One leucine in a loop of this target, a DUF1499 domain-containing protein from a Leptospiraceae bacterium, is surrounded by the starting binder: a phenylalanine and an isoleucine press against its side chain, while a glutamate hydrogen-bonds to its backbone. The binder is a 93-residue helical miniprotein. Every structure and binding outcome here is a computed prediction, and none comes from an experiment.

Target sequence: MKRGIIFGLLLLLTTLSCNRKSQKSLMITEGVFSPCPKSPNCISSQEKKEDKEHYIEAIVYSSSREDAQKKMIVTLQKLPRVKLVKKTDNYLHAEFTTLLMRYVDDVEFYFPENNKLIHIRSASRVGYSDLGKNRSRMKEIKQLFEKE

Starting binder: DEFSMEEFEEEYEKLKDFFKDLFGEDDEVQEEIRDNFLSIALRNIKAYKELLSKMKQLKSLWQKAKDDSDDDDEDDIKIIFINEFKLIIRAQQ

The two are predicted to dock like this:
Amino acid sequence: MKRGIIFGLLLLLTTLSCNRKSQKSLMITEGVFSPCPKSPNCISSQEKKEDKEHYIEAIVYSSSREDAQKKMIVTLQKLPRVKLVKKTDNYLHAEFTTLLMRYVDDVEFYFPENNKLIHIRSASRVGYSDLGKNRSRMKEIKQLFEKE
Amino acid sequence: DEFSMEEFEEEYEKLKDFFKDLFGEDDEVQEEIRDNFLSIALRNIKAYKELLSKMKQLKSLWQKAKDDSDDDDEDDIKIIFINEFKLIIRAQQ
Repeated sequence: MKRGIIFGLLLLLTTLSCNRKSQKSLMITEGVFSPCPKSPNCISSQEKKEDKEHYIEAIVYSSSREDAQKKMIVTLQKLPRVKLVKKTDNYLHAEFTTLLMRYVDDVEFYFPENNKLIHIRSASRVGYSDLGKNRSRMKEIKQLFEKE
Repeated sequence: DEFSMEEFEEEYEKLKDFFKDLFGEDDEVQEEIRDNFLSIALRNIKAYKELLSKMKQLKSLWQKAKDDSDDDDEDDIKIIFINEFKLIIRAQQ
């Protein structure tokens, strides 16, 4: 009886095709995020406003850029399964990890020197549709940031 | 074949108890499982049908494994089935 179960599991394994998509390199170049792919699992404030699938508004702040960046770090720490993986004077990169499958979503913040906007990008590394998760997360981050 | 949310919900309901038996009733875990199925279905209906077929096979094997195991064996077998579940999901991503 256990041998039949093992055979059944072996048959499932032998039909699995592992065609893993490579992780996309995450790069910001001179304040410009990588463009969103066509899949509906990426949002960015640097996409065209008419691209409602990928566009989200940047976050407006009134403090100094340094204070806004510190406030954003505190805001991120209130959220579950977040890791700040890169910080520069005008850029933050955080990784959000899902609970069960441990998928990673990349969230980026860019703080231009010439205005009081925080440009944002949130993208899933794998899958096709995020079911609005990246957008919902960034709306939650904005709300928490503004209440600090 | 085109995606139907009604057919998705109908088929998913048939697997809910199996997923709760494997992973427990934590709402966040169960929502993540459902989101994976839905995301695959919205991307590619053929991949989704293959996912469904393999999960129905896994469910059937799980029932047989539970019937044949004692309590100590069941926990070890559960880990094997959880790992197989994850492999099936990843293969359809």

That leucine is the target's Leu100. Binder helices 1 and 2 meet its loop, while helices 3 and 4 lie along the target's leucine-rich N-terminal helix. Each round modifies the current lead, the best design so far.

## Round 1: Glu50

Aspartate in place of the binder's Glu50 leaves predicted affinity about the same. The glutamate, on helix 3, only grazes the target's Thr15, and the shorter acid makes no lasting contact, so there is probably little to lose.

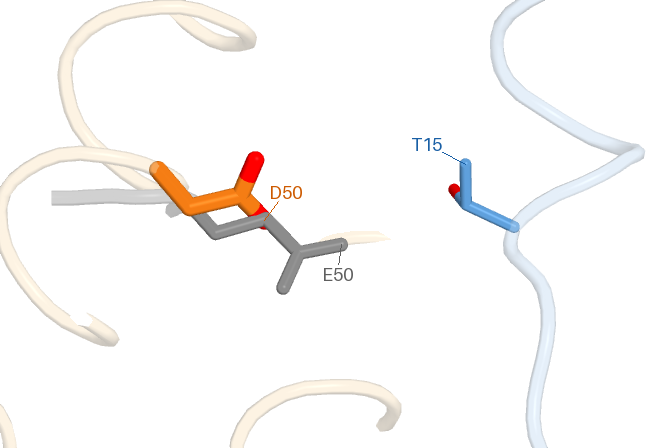
Aspartate in place of Glu50 near Thr15, with the old side chain gray, the new one orange and target residues blue. Throughout, dashed lines are the polar contacts of just the one model drawn; the description keeps to bonds found in a majority of the models.

## Round 2: Glu50

Tyrosine in place of Glu50 also leaves the calculation indifferent. It hydrogen-bonds to the backbone of the target's Thr15, but a bond at the interface's edge may merely replace one with water. Glu50 stays.

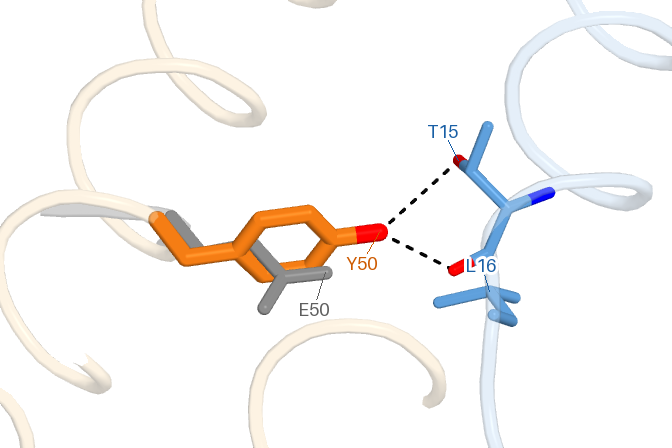
Tyrosine in place of Glu50, with the target's Thr15 and Leu16.

## Round 3: Glu28

With glutamine in place of Glu28, predicted affinity is lower. This helix 2 glutamate forms a salt bridge with the target's Arg81 and rests against Leu99. Glutamine has a similar shape without the charge, which suggests the charge matters, although the variant's pose is too uncertain to confirm it.

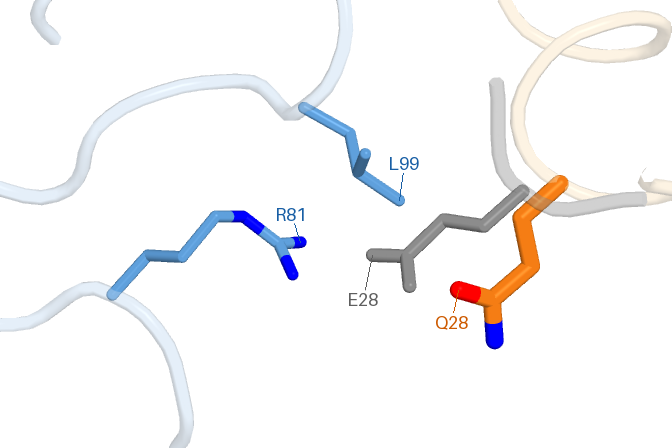
Glutamine in place of Glu28, with the target's Arg81 and Leu99.

## Round 4: Glu84

Tryptophan in place of Glu84 is favored by the calculation. Both side chains reach from helix 4 to the target's Leu9, Leu12 and Leu13, but a broad ring likely suits that oily surface better than a charge does. Elsewhere, binder Arg43 and Ala47 pick up the target's Asn19 and binder Leu61 reaches Leu9, while Gln93 loses its hydrogen bond to the target's Tyr103. This becomes the current lead.

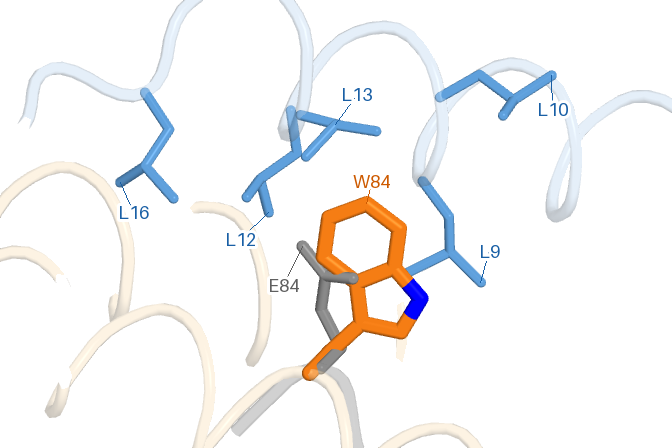
Tryptophan in place of Glu84, among the target's Leu9, Leu12 and Leu13.

## Round 5: Arg43 and Ile89

Lysine in place of Arg43, together with valine in place of Ile89, gives higher predicted affinity. On helix 2, lysine keeps arginine's contact with the target's Tyr128 but drops its bond to the Asn19 backbone. On helix 4, valine meets the target's Met101 as isoleucine does. Binder Asp35 and Asn36 also lose polar links to Lys133 and Tyr103. These contacts don't explain the gain, and neither substitution can be credited alone. Both carry forward.

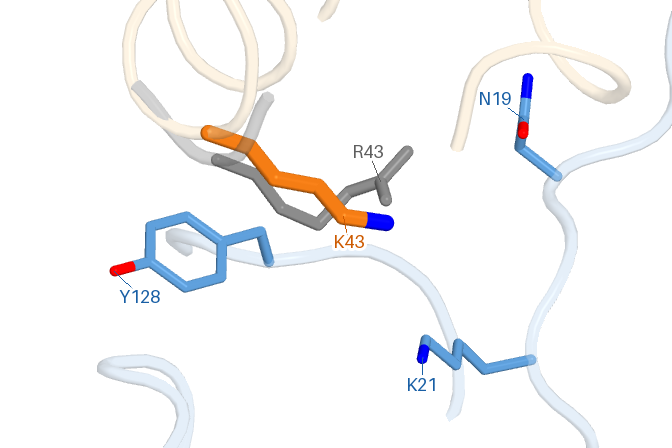
Lysine in place of Arg43, with the target's Asn19, Lys21 and Tyr128.

## Round 6: Trp84

Predicted affinity is far lower with glutamate in place of Trp84. It touches the same target leucines, so the likely difference is chemical: an acid pays to shed water against a surface that offers no charged partner. Trp84 stays.

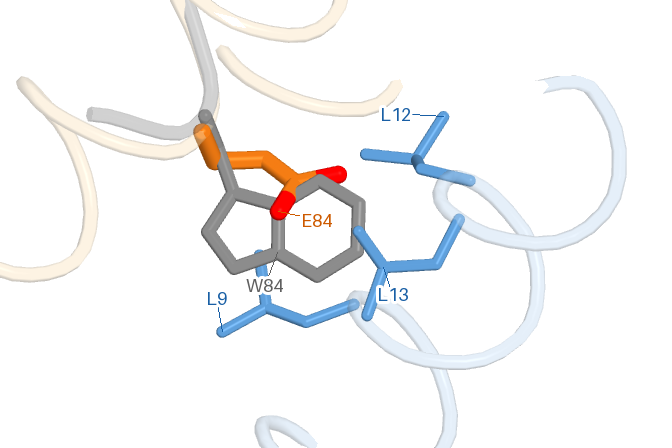
Glutamate in place of Trp84, with the target's Leu9, Leu12 and Leu13.

## Round 7: Asp35

Serine in place of Asp35 makes little difference to predicted affinity. The helix 2 aspartate lies against the target's Leu131, which serine hardly reaches. Binder Glu32 gains contact with Thr98 and Ile88 loses Leu12, so small shifts may cancel. The current lead stands.

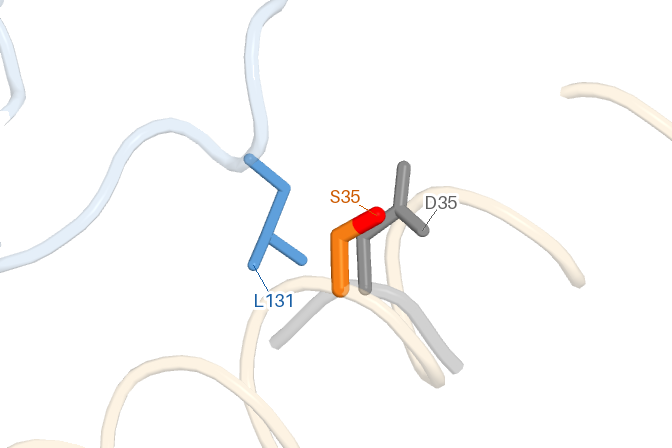
Serine in place of Asp35, beside the target's Leu131.

## Round 8: Gln92

The calculation favors phenylalanine in place of Gln92, at the end of helix 4. Glutamine's hydrogen bond to the target's Asn19 gives way to a light touch on Leu16, and binder Asp35 regains its salt bridge with Lys133. A nonpolar ring may suit the neighborhood, though so faint a contact is an incomplete explanation. Phe92 joins the current lead.

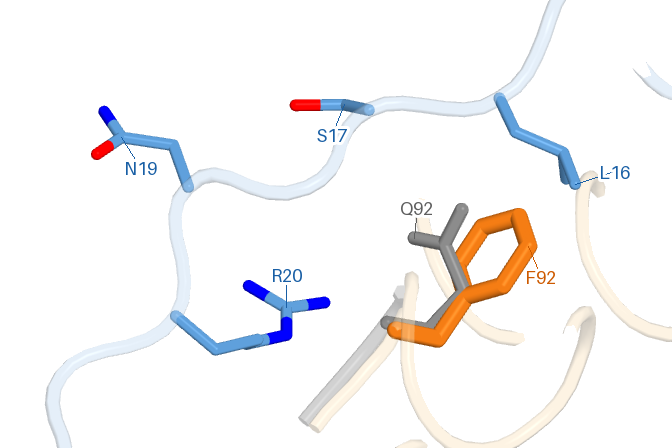
Phenylalanine in place of Gln92, near the target's Leu16 and Asn19.

## Round 9: Phe23 and Ser39

Tyrosine in place of Phe23 and leucine in place of Ser39 are strongly disfavored by the calculation. The variant has no reliable pose. In the current lead, Phe23 on helix 1 contacts the target's Leu100, and Ser39 on helix 2 hydrogen-bonds to the Ser129 backbone. Tyrosine may bury a hydroxyl, and bulkier leucine cannot make serine's bond, so either could be responsible.

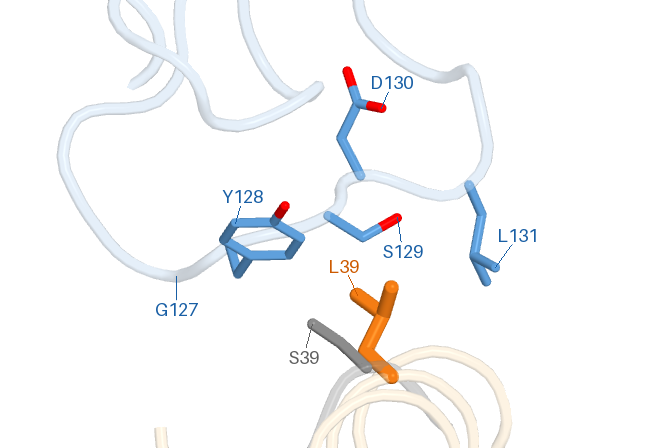
Leucine in place of Ser39, beside the target's loop from Gly127 to Leu131.

## Round 10: Asn36 and Phe81

Predicted affinity is lower with aspartate in place of Asn36 and leucine in place of Phe81. On helix 2, aspartate turns a glancing contact with the target's Tyr103 into a hydrogen bond. On helix 4, phenylalanine covers the target's Ile5 and Leu9, whereas leucine only brushes Leu9. Lost hydrophobic cover is a plausible cause, but the aspartate's charge could also cost something. Neither is kept.

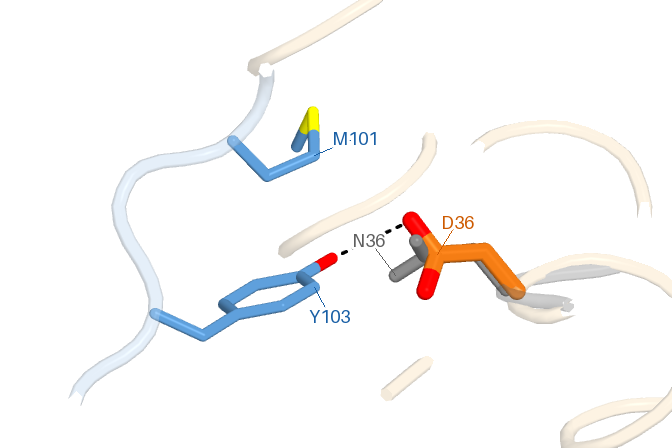
Aspartate in place of Asn36, with the target's Met101 and Tyr103.

## Round 11: Phe23 and Trp84

Leucine in place of Phe23, paired with glutamate in place of Trp84, is disfavored by the calculation. Position 23 still meets the target's Leu100, and position 84 still meets Leu9 and Leu13. Among other shifts, the salt bridge from binder Asp35 to Lys133 disappears. Round 6 makes the glutamate the likelier cause.

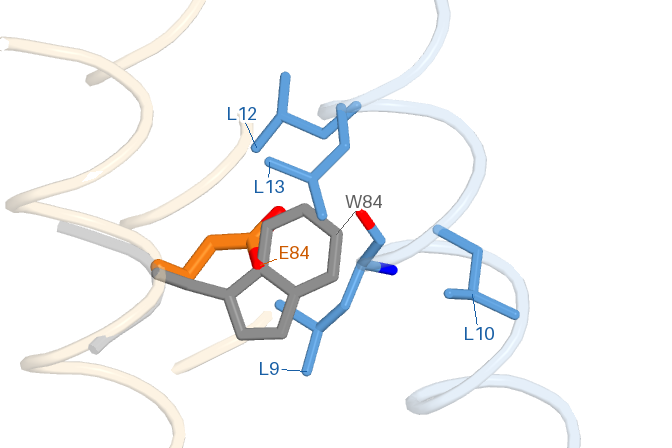
Glutamate in place of Trp84, with the target's Leu9 and Leu13.

## Round 12: Phe23

On its own, leucine in place of Phe23 holds predicted affinity roughly level. It keeps the contact with the target's Leu100, so a nonpolar side chain seems sufficient, and the previous round's loss points to Glu84. Phe23 remains.

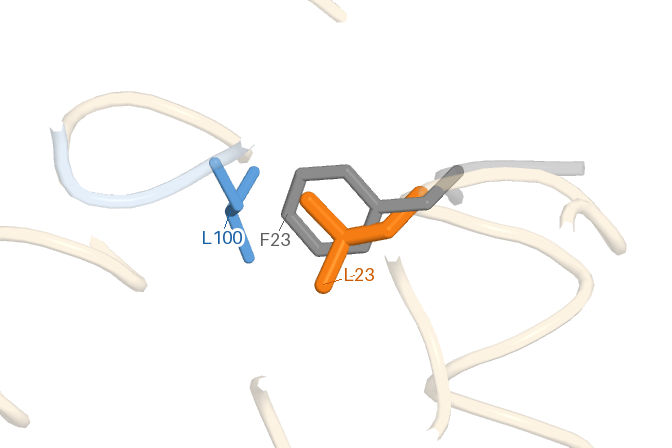
Leucine in place of Phe23, against the target's Leu100.

## Round 13: Glu50

Lysine in place of Glu50 is neither favored nor disfavored by the calculation. Neither side chain holds a contact with the target, which probably explains why even reversing the charge goes unnoticed. The current lead is unchanged.

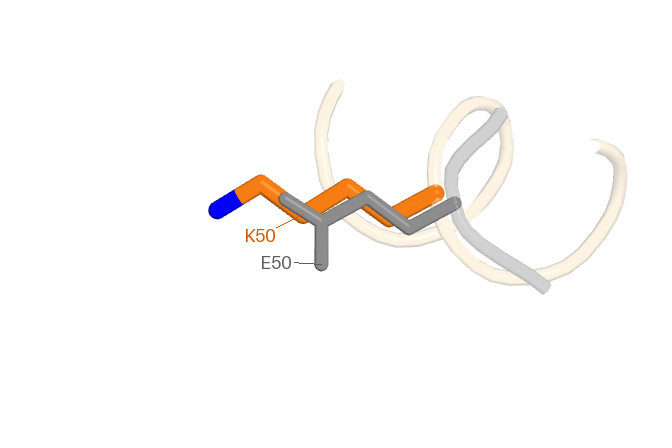
Lysine in place of Glu50, with no target residue close enough to draw.

## Round 14: Lys54 and Phe92

With arginine in place of Lys54 and glutamate in place of Phe92, predicted affinity is lower. On helix 3, arginine keeps lysine's contacts with the target's Leu12 and Thr15, adding Leu16 and a bond to the Thr15 backbone. Glutamate loses phenylalanine's touch on Leu16. Removing the ring may outweigh the additions, but the substitutions are not separated, and both are dropped.

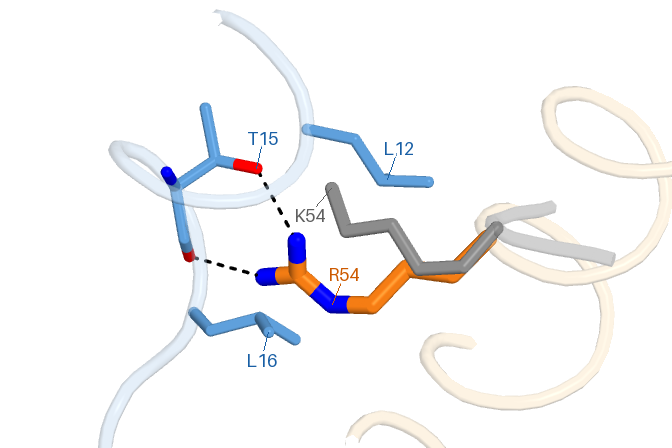
Arginine in place of Lys54, with the target's Leu12, Thr15 and Leu16.

## Round 15: Asp26

The calculation disfavors valine in place of Asp26. The aspartate only skims the target's Leu99 and valine makes no steady contact, so the interface says little about why. Aspartate may help shape the binder's loop leading into helix 2, and it stays.

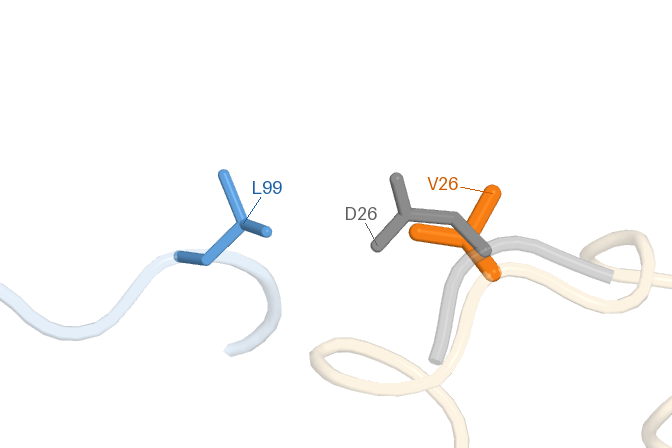
Valine in place of Asp26, near the target's Leu99.

## Round 16: Phe92 and Gln93

Asparagine in place of Phe92, with leucine in place of Gln93, gives lower predicted affinity. Asparagine trades the target's Leu16 for a hydrogen bond to Asn19, much like the original glutamine. At the binder's tail, leucine keeps the contacts with the target's Tyr103 and Val126. The result fits a preference for phenylalanine at 92, though leucine may contribute. Neither is adopted.

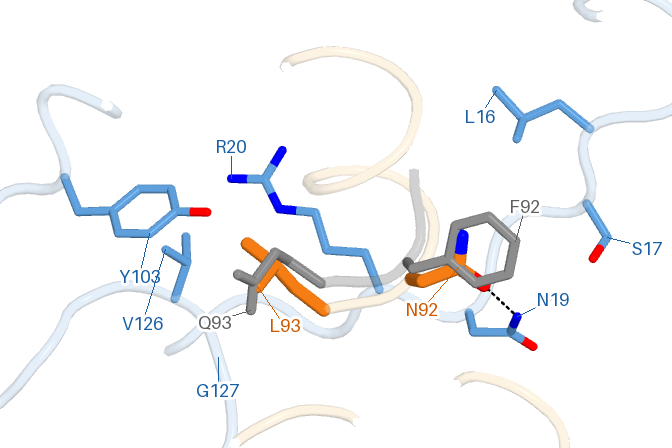
Asparagine in place of Phe92 and leucine in place of Gln93, with the target's Leu16, Asn19, Tyr103 and Val126.

## What the target wants

The best design is the lead from round 8, carrying Lys43, Trp84, Val89 and Phe92. Its predicted affinity is far higher than the starting binder's, and its interface is modelled with confidence.

Final binder: DEFSMEEFEEEYEKLKDFFKDLFGEDDEVQEEIRDNFLSIALKNIKAYKELLSKMKQLKSLWQKAKDDSDDDDEDDIKIIFINWFKLIVRAFQ

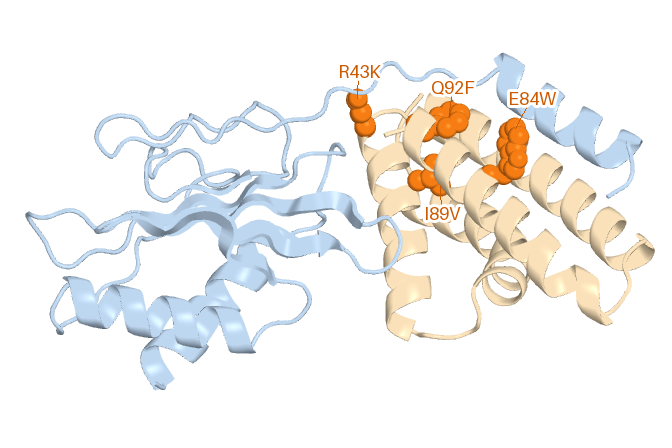
The final complex, with the target pale blue, the binder pale orange and the substituted side chains as orange spheres.

The predictions favor hydrophobic cover for the target's N-terminal helix, most clearly from binder Trp84 on Leu9 and Leu13. Phe81 on Ile5 and Leu9 probably helps, and phenylalanine at 92 is preferred to glutamine. Lys43 and Val89 are supported only as a pair.

Around the target's Leu100, they favor a nonpolar residue at binder position 23, either phenylalanine or leucine, and an acid at 28 facing Arg81. Glu32, which grips the loop's backbone, is untested, and the case for a small hydrogen-bonding residue at 39 rests on a paired substitution. Position 50 tolerates varied side chains, and 35 accepts serine.

The predictions argue against glutamate at 84, neutralizing Glu28, valine at 26, and combining Tyr23 with Leu39. They also give little reason to chase extra hydrogen bonds at the rim, particularly at the expense of hydrophobic contact.